# Swapping residues in a nanobody against a kinase domain protein

The target was a phosphoribulokinase/uridine kinase domain-containing protein from Pseudomonadota.

Target sequence: MAEPAGALGRVDKLVRDALVGRDALLVLGLCGAQGSGKSTLAAGLRDRLVRDGVPSAILSIDDLYLTRGEREALARDVHPLLRTRGVPGTHDVALGLATIDALARGEAAALPRFDKAADDRLPSNLWDRAEAGTRVLIFEGWCVGARPQTEAALAEPVNVLEREDDPEGVWRRFANDALAGPYQALFARVDRLVLLAAPGFETVLHWRTEQEHALRAQAGNGAGVMSDAEVARFISHYERLTRHISSEMPARADLVLALDQKRRVR

Starting nanobody, numbered sequentially along the chain: EVQLVESGGRLVRTGGSLRLSCAASGSISSIKFMGWFRQAPGKEREVVALIVTESDTTWHADFVKGRFTISRDNAKNTVYLQMNSLKPEDTAVYYCAAAGITFPAGYWGQGTQVTVSS

Predicted structure:
């Protein structure tokens, strides 16, 4: 997946400006919908910073997903849609806070890692490490920095998934309650927020389908690779909050990069 | 099942200080977060401060930064809210809460009244 063209230089400038006169860890929040190129942009930024002598690390919110067993318990005890990873309530927020705060104290830290093909967390001995003295942490994810919706906004389903599989709103209220509580503590660790703004949600579906096709080509016939129909259903889990982010985050982000359909900065 | 018992709410003068305590008991192994919320008359309940039970990592709402401090006594499963430089707008019922993932689905104390007089 190519990084968004024209984005790296602008995010790099934001980060370097924020580092002037700063001794503490800088946490850069990089919010972008699935398939937007946020992970590639994060890697390019980290590599550029490290090359220039700025110790840097990446944490993805996707690497904070609860284990498969934990999500199976949520599916039984709260709502079946919580088996599917992704929305607020399916991340280990305490783990994320512990990781960020260790780096903020100047300590080395293990970086959680999740295996999307296995749909489960990697054993901790396989996690990457950030060195002591990390200056920049790039915290990237589809909902990094998001704010909750009002209760009134949750009343109506936004798609077929919600109408058919969450008609009473149990799933979407659970996600929003998590976002309104512990997730706000996690996202408060972000010092600068960058939004990669998609043209619309239909583009997000297209981008995620491209990403899945690339994964399929790389993995051969690996388990866990989704069909186009499965991708469409999977991405439906994200629609509500993705649209909410698009409407509210631009007014408060430190940098908004509006992308065209091909992920080029407009 | 987890029970939370708050204490320490009372009448204090503007500029004064107060410490709230919250003792947790019961099946506490699933609790990852504890926190203080407040609700003033006619207003919605709002989060004041949170603490991660495993690491003692804290978070404070902007409207209390520099004035309130959440802390925990690990040995006793007790959470405190030290409230300094109190203002009349801090008048509210203060609730202790504990959660695994979400606070509304978590456990709540009965509340303790804090009143800040001119």
């Amino acid at each position: 997946m190519a990084e968004p063209a024209g984005a790296l230089g602008r995010v790099d400038k934001l980060v370097r400006d924020a580092l002037v006169g700063r001794d503490a860890l800088l946490v850069l929040g990089l919010c972008g919908a699935q398939g937007s190129g946020k992970s590639t942009l994060a890697a390019g930024l980290r590599d550029r910073l490290v090359r220039d002598g700025v110790p840097s690390a990446i944490l993805s919110i996707d690497d904070l997903y609860l284990t498969r067993g934990e999500r199976e318990a949520l599916a039984r005890d709260v709502h079946p849609l919580l088996r599917t990873r992704g929305v607020p309530g399916t991340h280990d927020v305490a783990l994320g806070l512990a990781t960020i705060d260790a780096l903020a104290r100047g300590e080395a830290a293990a970086l959680p890692r999740f295996d999307k093909a296995a749909d489960d967390r990697l054993p901790s001995n396989l996690w990457d490490r950030a060195e002591a003295g990390t200056r920049v942490l790039i915290f990237e994810g589809w909902c990094v920095g998001a704010r909750p919706q009002t209760e009134a906004a949750l009343a109506e389903p936004v798609n077929v998934l919600e109408r058919e599989d969450d008609p009473e709103g149990v799933w979407r209220r659970f996600a929003n309650d998590a976002l309104a509580g512990p997730y706000q503590a996690l996202f408060a660790r972000v010092d600068r927020l960058v939004l990669l703004a998609a043209p619309g949600f239909e583009t997000v579906l297209h981008w995620r389908t491209e990403q899945e096709h690339a994964l399929r080509a790389q993995a051969g016939n690996g388990a866990g690779v989704m069909s186009d129909a499965e991708v469409a259903r999977f991405i439906s889990h994200y629609e509500r909050l993705t649209r909410h982010i698009s409407s509210e985050m631009p007014a408060r982000a430190d940098l908004v990069l509006a992308l065209d359909q091909k992920r080029r900065v407009r | 099942e987890v029970q939370l018992v708050e204490s320490g709410g009372r009448l204090v003068r503007t500029g004064g200080s107060l410490r709230l305590s919250c003792a947790a008991s019961g099946s506490i192994s699933s609790i990852k977060f504890m926190g203080w919320f407040r609700q003033a008359p006619g207003k919605e309940r709002e989060v004041v401060a949170l603490i991660v039970t495993e690491s003692d990592t804290t978070w404070h709402a902007d409207f209390v930064k520099g004035r309130f401090t959440i802390s925990r006594d690990n040995a006793k499963n007790t959470v405190y809210l030290q409230m300094n430089s109190l203002k009349p707008e801090d008048t509210a019922v203060y609730y202790c809460a504990a959660a695994g993932i979400t606070f509304p689905a978590g456990y709540w104390g009965q509340g303790t009244q804090v009143t800040v007089s001119s």

All structures and changes in binding here were computed, not measured.

## 1. F103I

The first swap put isoleucine in place of Phe103, a CDR3 residue that rested on the target's Pro182. In the prediction, F103I appeared to compromise binding.

Ile103 still reached Pro182, but the binder's Thr58 lost its backbone hydrogen bond to target Arg189, and Thr57 and Thr102 each lost some packing. The branched side chain may have changed how the nanobody sat. The starting design stayed.

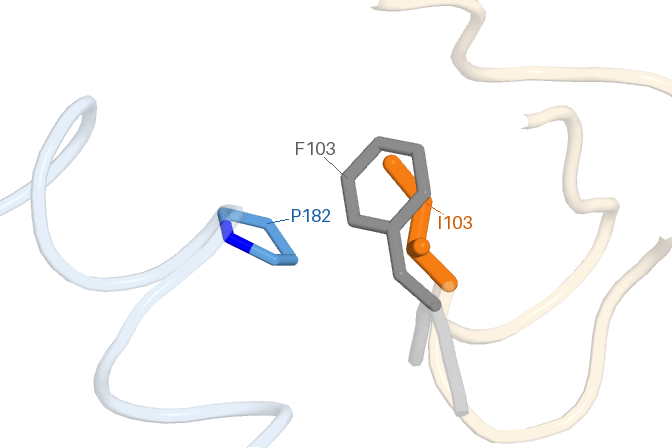
F103I beside target Pro182, with the old binder laid onto the new pose, the old side chain gray, the new one orange and the target blue. The close-ups each come from a single predicted structure, whose polar contacts are dashed; the text goes by what most predictions agree on, which may be fewer bonds.

## 2. F33Y+I101V+P104A

Phe33 in CDR1 lay against target Val93, Ala94 and Pro182. In CDR3, Ile101 touched target Leu74, Gly89 and Phe174, and Pro104 touched Asp177. With these swaps applied, contact with the target was expected to weaken.

No reliable pose emerged, so the added hydroxyl, the shorter side chain and the lost proline ring all remained suspects. None was kept.

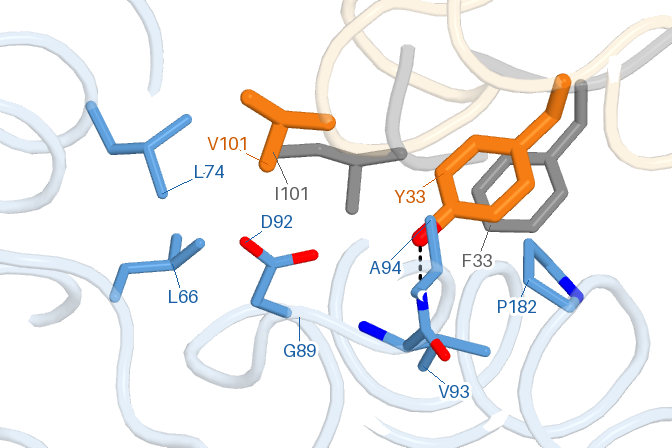
F33Y and I101V with target Leu66, Leu74, Gly89, Asp92, Val93, Ala94 and Pro182.

## 3. P104V

This design changed only the binder's Pro104, which sat against target Asp177. The predicted result was a large loss of binding relative to the starting design.

The variant could not be placed with confidence. Valine is similar to proline in size and also nonpolar, so the likelier problem was losing the ring that restrains the CDR3 backbone.

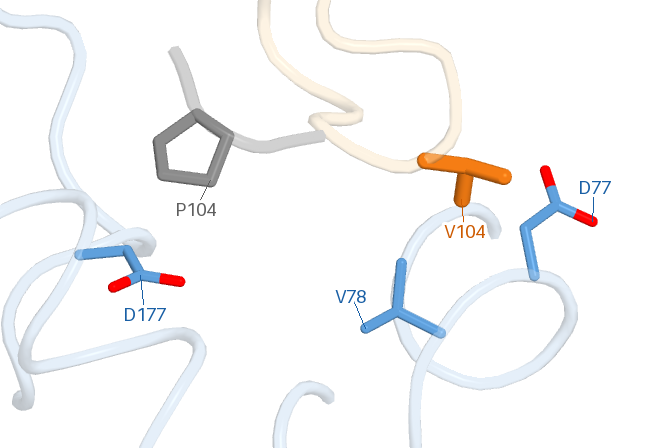
P104V laid onto the earlier pose, near target Asp77, Val78 and Asp177.

## 4. F103N

The binder's Phe103, on target Pro182, became a polar asparagine. Computed affinity decreased, with the starting design as reference.

Asn103 only grazed target Phe174, and the nanobody shifted. Its Phe37 gained target Gly181, but Phe33 left Ala94, Ile101 left Leu74, and Thr58 lost its bond to Arg189. The amide probably could not replace the ring on this nonpolar patch.

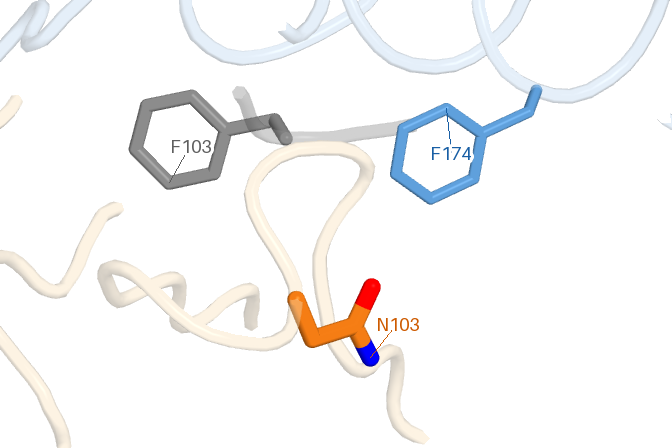
F103N near target Phe174, with the old binder laid onto the new pose.

## 5. F33V+V52M+T57S

The binder's Phe33 covered target Val93, Ala94 and Pro182. In CDR2, Val52 touched target Ala94 and Leu97, and Thr57 hydrogen-bonded to Asp101. As modelled, the combination appeared to compromise binding severely.

There was no trustworthy pose to inspect. Shrinking Phe33 while lengthening Val52 may have spoiled the fit around target Ala94, though neither swap was tested alone.

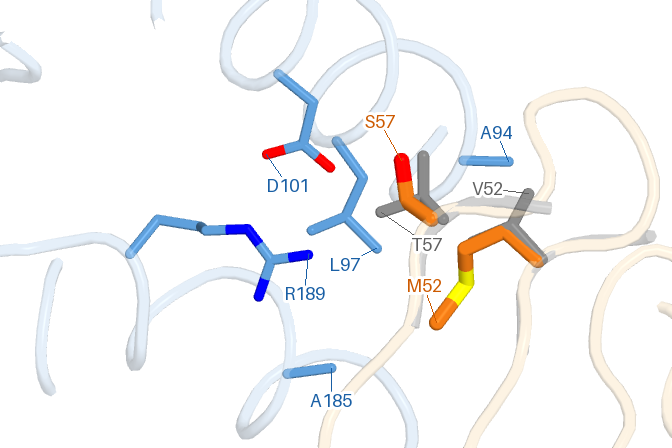
T57S and V52M laid onto the earlier pose, with target Ala94, Leu97, Asp101, Ala185 and Arg189.

## 6. I31L

Ile31 in CDR1 had no steady contact with the target. With leucine there, binding was expected to strengthen, and this became the best design so far.

Leu31 made no steady contact either. Its neighbor Lys32 gained a salt bridge to target Glu70, and framework Glu44 settled against target Glu151 despite their like charges. Some packing was lost, as was Thr58's bond to target Arg189. The benefit was presumably indirect, perhaps a change in CDR1 shape.

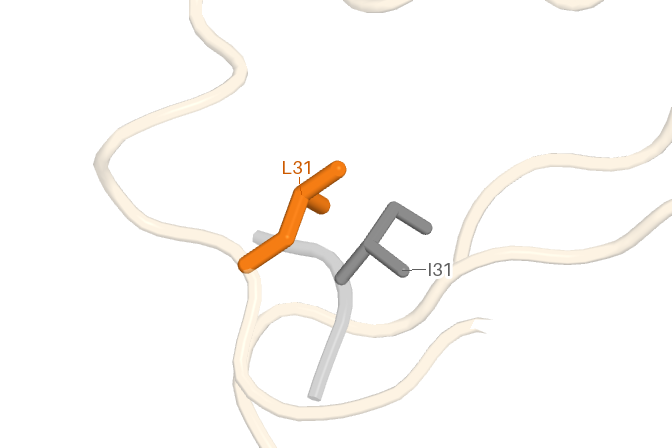
I31L, with no target residue close enough to draw.

## 7. F103S

With I31L carried forward, serine replaced the binder's Phe103, still resting on target Pro182. The predicted result was a large loss of binding relative to the best design so far.

Ser103 merely brushed target Phe174. The binder's Lys32 lost its salt bridges to target Glu70 and Asp92, and Val47 left Gly181. In this setting, serine probably left the ring's space unfilled.

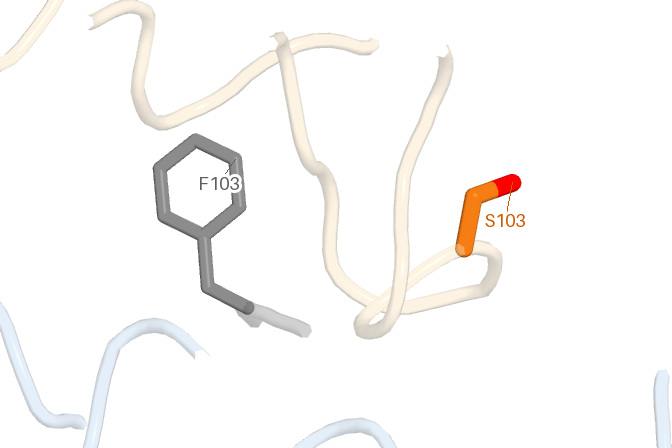
F103S with the old binder laid onto the new pose and no target residue near enough to draw.

## 8. T102N

In the I31L design, CDR3's Thr102 lay against target Gly89. Following T102N, modelled affinity fell sharply.

Asn102 kept that contact and added hydrogen bonds to the backbone of target Gly89 and His91. However, the binder's Ile101 came off target Glu70, and Pro104 came off Ala178. The new bonds may not have repaid the cost of stripping water from an amide and disturbing its neighbors.

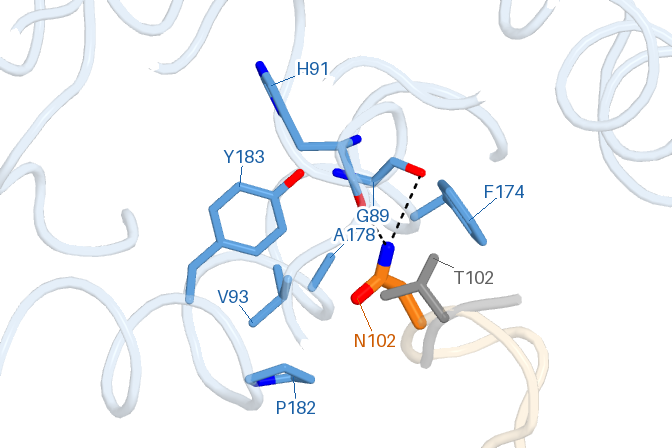
T102N among target Gly89, His91, Val93, Phe174, Ala178, Pro182 and Tyr183.

## 9. T57Q+P104L+A105N

The binder's Thr57 now only skimmed target Asp101 and Arg189. Its Pro104 lay on target Phe174, Asp177 and Ala178, and Ala105 on Phe174. In the prediction, these swaps appeared to hurt binding badly.

Gln57 reached target Leu97 and Asp101, and Asn105 stayed on Phe174. Leu104 touched target Arg173, Phe174 and Asp177, with a backbone hydrogen bond to the last. Elsewhere, the binder's Val47 lost target Gly181 and Ile101 lost Leu66. These mixed changes did not explain so large a drop, though losing proline's stiffness may have contributed.

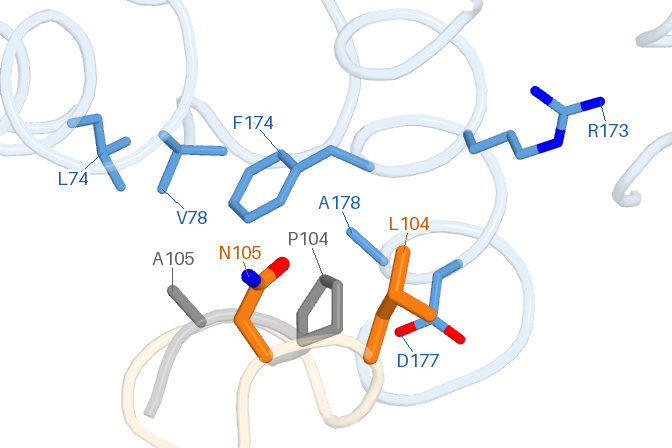
P104L and A105N with target Leu74, Val78, Arg173, Phe174, Asp177 and Ala178.

## 10. F33W+L50V+P104I

The binder's Phe33 touched target Val93, Ala94 and Pro182, Leu50 in CDR2 touched Gly181 and Pro182, and Pro104 touched Phe174, Asp177 and Ala178. With all three replaced, binding was expected to weaken greatly.

No dependable binding arrangement was found. A bulkier ring and a shorter side chain may have fitted poorly around target Pro182, but removing the binder's proline could have been enough.

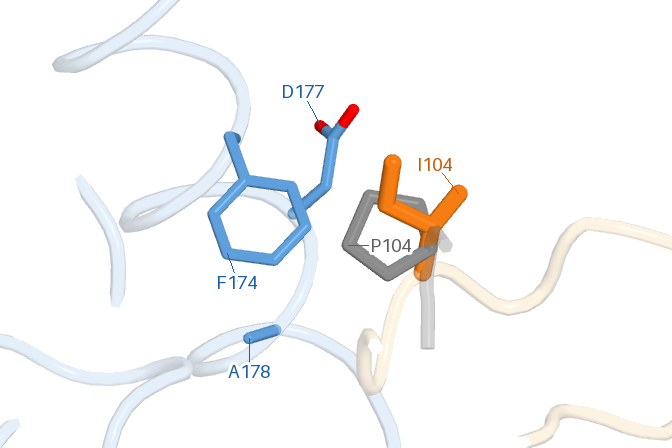
P104I beside target Phe174, Asp177 and Ala178.

## 11. W59H+F103S+A105P

Trp59 in CDR2 rested on target Gln184 and Ala185, while the binder's Phe103 touched target Pro182 and Ala105 touched Phe174. The predicted result was a large gain in binding, and all three swaps joined I31L in the best design so far.

His59 kept target Ala185, Ser103 nestled against Ala178, Pro182 and Tyr183, and Pro105 just grazed Asp177. The binder's Phe33 gained target Leu97, Phe37 gained Gly181, and Thr58 recovered its bond to Arg189. Its Lys32 lost both salt bridges, and Val47 left target Gly181.

Since F103S alone had fared badly, its companions evidently mattered. A second proline may have shaped CDR3 to seat the serine, or the smaller histidine may have let CDR2 settle closer. No design separated these possibilities.

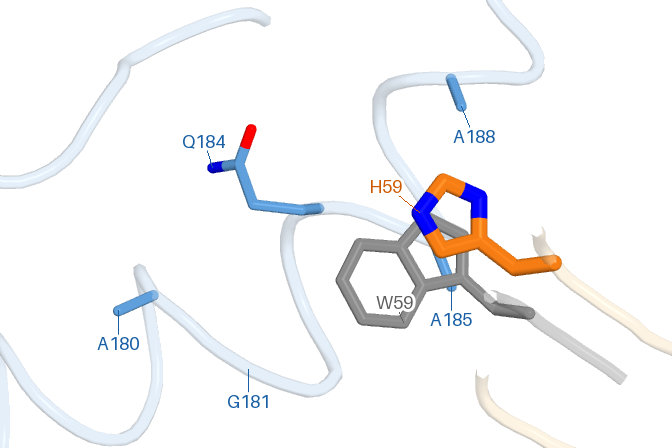
W59H with target Ala180, Gly181, Gln184, Ala185 and Ala188.

## 12. L50V+V52Y+S103T

In the updated binder, Leu50 touched target Pro182, Val52 was at the edge of Leu97, and Ser103 met Ala178, Pro182 and Tyr183. After these swaps, computed affinity dropped steeply against the best design so far.

The pose was too uncertain to read. Tyrosine's bulk or threonine's extra methyl might have crowded the interface, or valine might have fallen short of target Pro182.

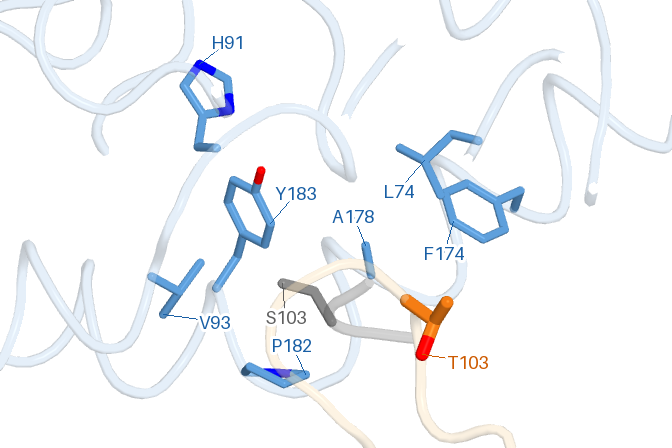
S103T laid onto the earlier pose, with target residues including Ala178, Pro182 and Tyr183.

## 13. T58V+P104A+P105G

The binder's Thr58 made a backbone hydrogen bond to target Arg189. Its Pro104 lay on target Phe174, Asp177 and Ala178, and Pro105 skimmed Asp177. As modelled, the swaps appeared to compromise binding.

Val58 kept the bond, which did not need threonine's hydroxyl. Ala104 and Gly105 scarcely reached target Phe174, and the binder's Phe33 lost target Leu97. Removing both prolines probably cost packing and loosened CDR3.

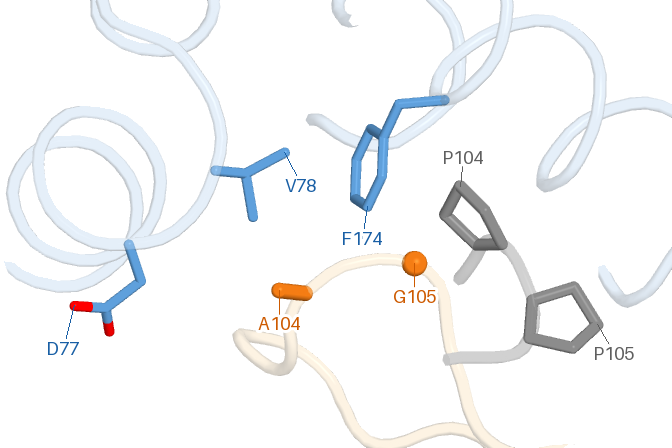
P104A and P105G near target Asp77, Val78 and Phe174, with the old binder laid onto the new pose.

## 14. L31I+H59W+S103R

Two swaps restored starting residues, at Leu31, which had no steady target contact, and His59, which touched target Ala185. Arginine replaced Ser103, which sat against target Ala178, Pro182 and Tyr183. With these applied, binding was expected to weaken greatly.

No convincing pose resulted. A long, charged side chain probably suited the serine's site poorly, but the reversions may also have undone earlier gains.

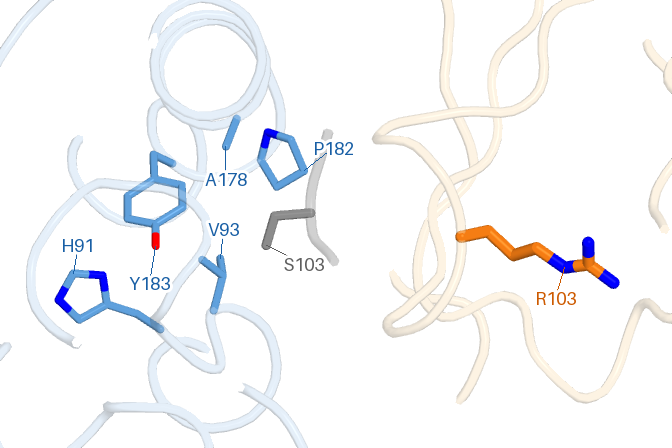
S103R laid onto the earlier pose, among target His91, Val93, Ala178, Pro182 and Tyr183.

## What the predictions favor

The best design overall was I31L+W59H+F103S+A105P, predicted to bind far better than the start, with a confidently modelled interface.

Final sequence: EVQLVESGGRLVRTGGSLRLSCAASGSISSLKFMGWFRQAPGKEREVVALIVTESDTTHHADFVKGRFTISRDNAKNTVYLQMNSLKPEDTAVYYCAAAGITSPPGYWGQGTQVTVSS

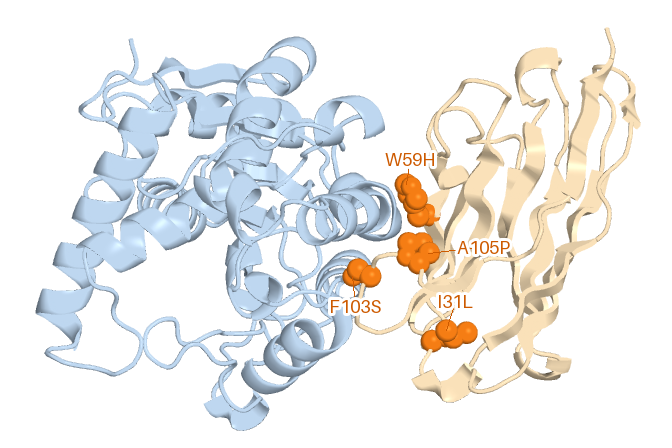
The final complex, with the target pale blue, the binder pale orange and side chains that differ from the start as orange spheres.

The predictions favor nonpolar packing around target Pro182. The binder's Phe33 spanned target Val93, Ala94, Leu97 and Pro182, supported by Leu50 on Pro182 and Phe37 on Gly181. In CDR3, Ile101 met target Leu66, Thr102 met Leu74, and Pro104 lay along the helix bearing Phe174, Asp177 and Ala178. Hydrogen bonds involving backbone linked the binder's Thr58 to target Arg189 and Glu44 to Glu151.

They also favor leucine at binder position 31, proline at 104, and a small serine at 103 when accompanied by His59 and Pro105. They disfavor asparagine at 102, despite its extra hydrogen bonds, and changing Phe103 alone to isoleucine, asparagine or serine. Every design that replaced Pro104 fared worse. So did those that altered Phe33, Leu50 or Val52, and although these three were only changed alongside other residues, keeping their size and nonpolar character is the safer choice.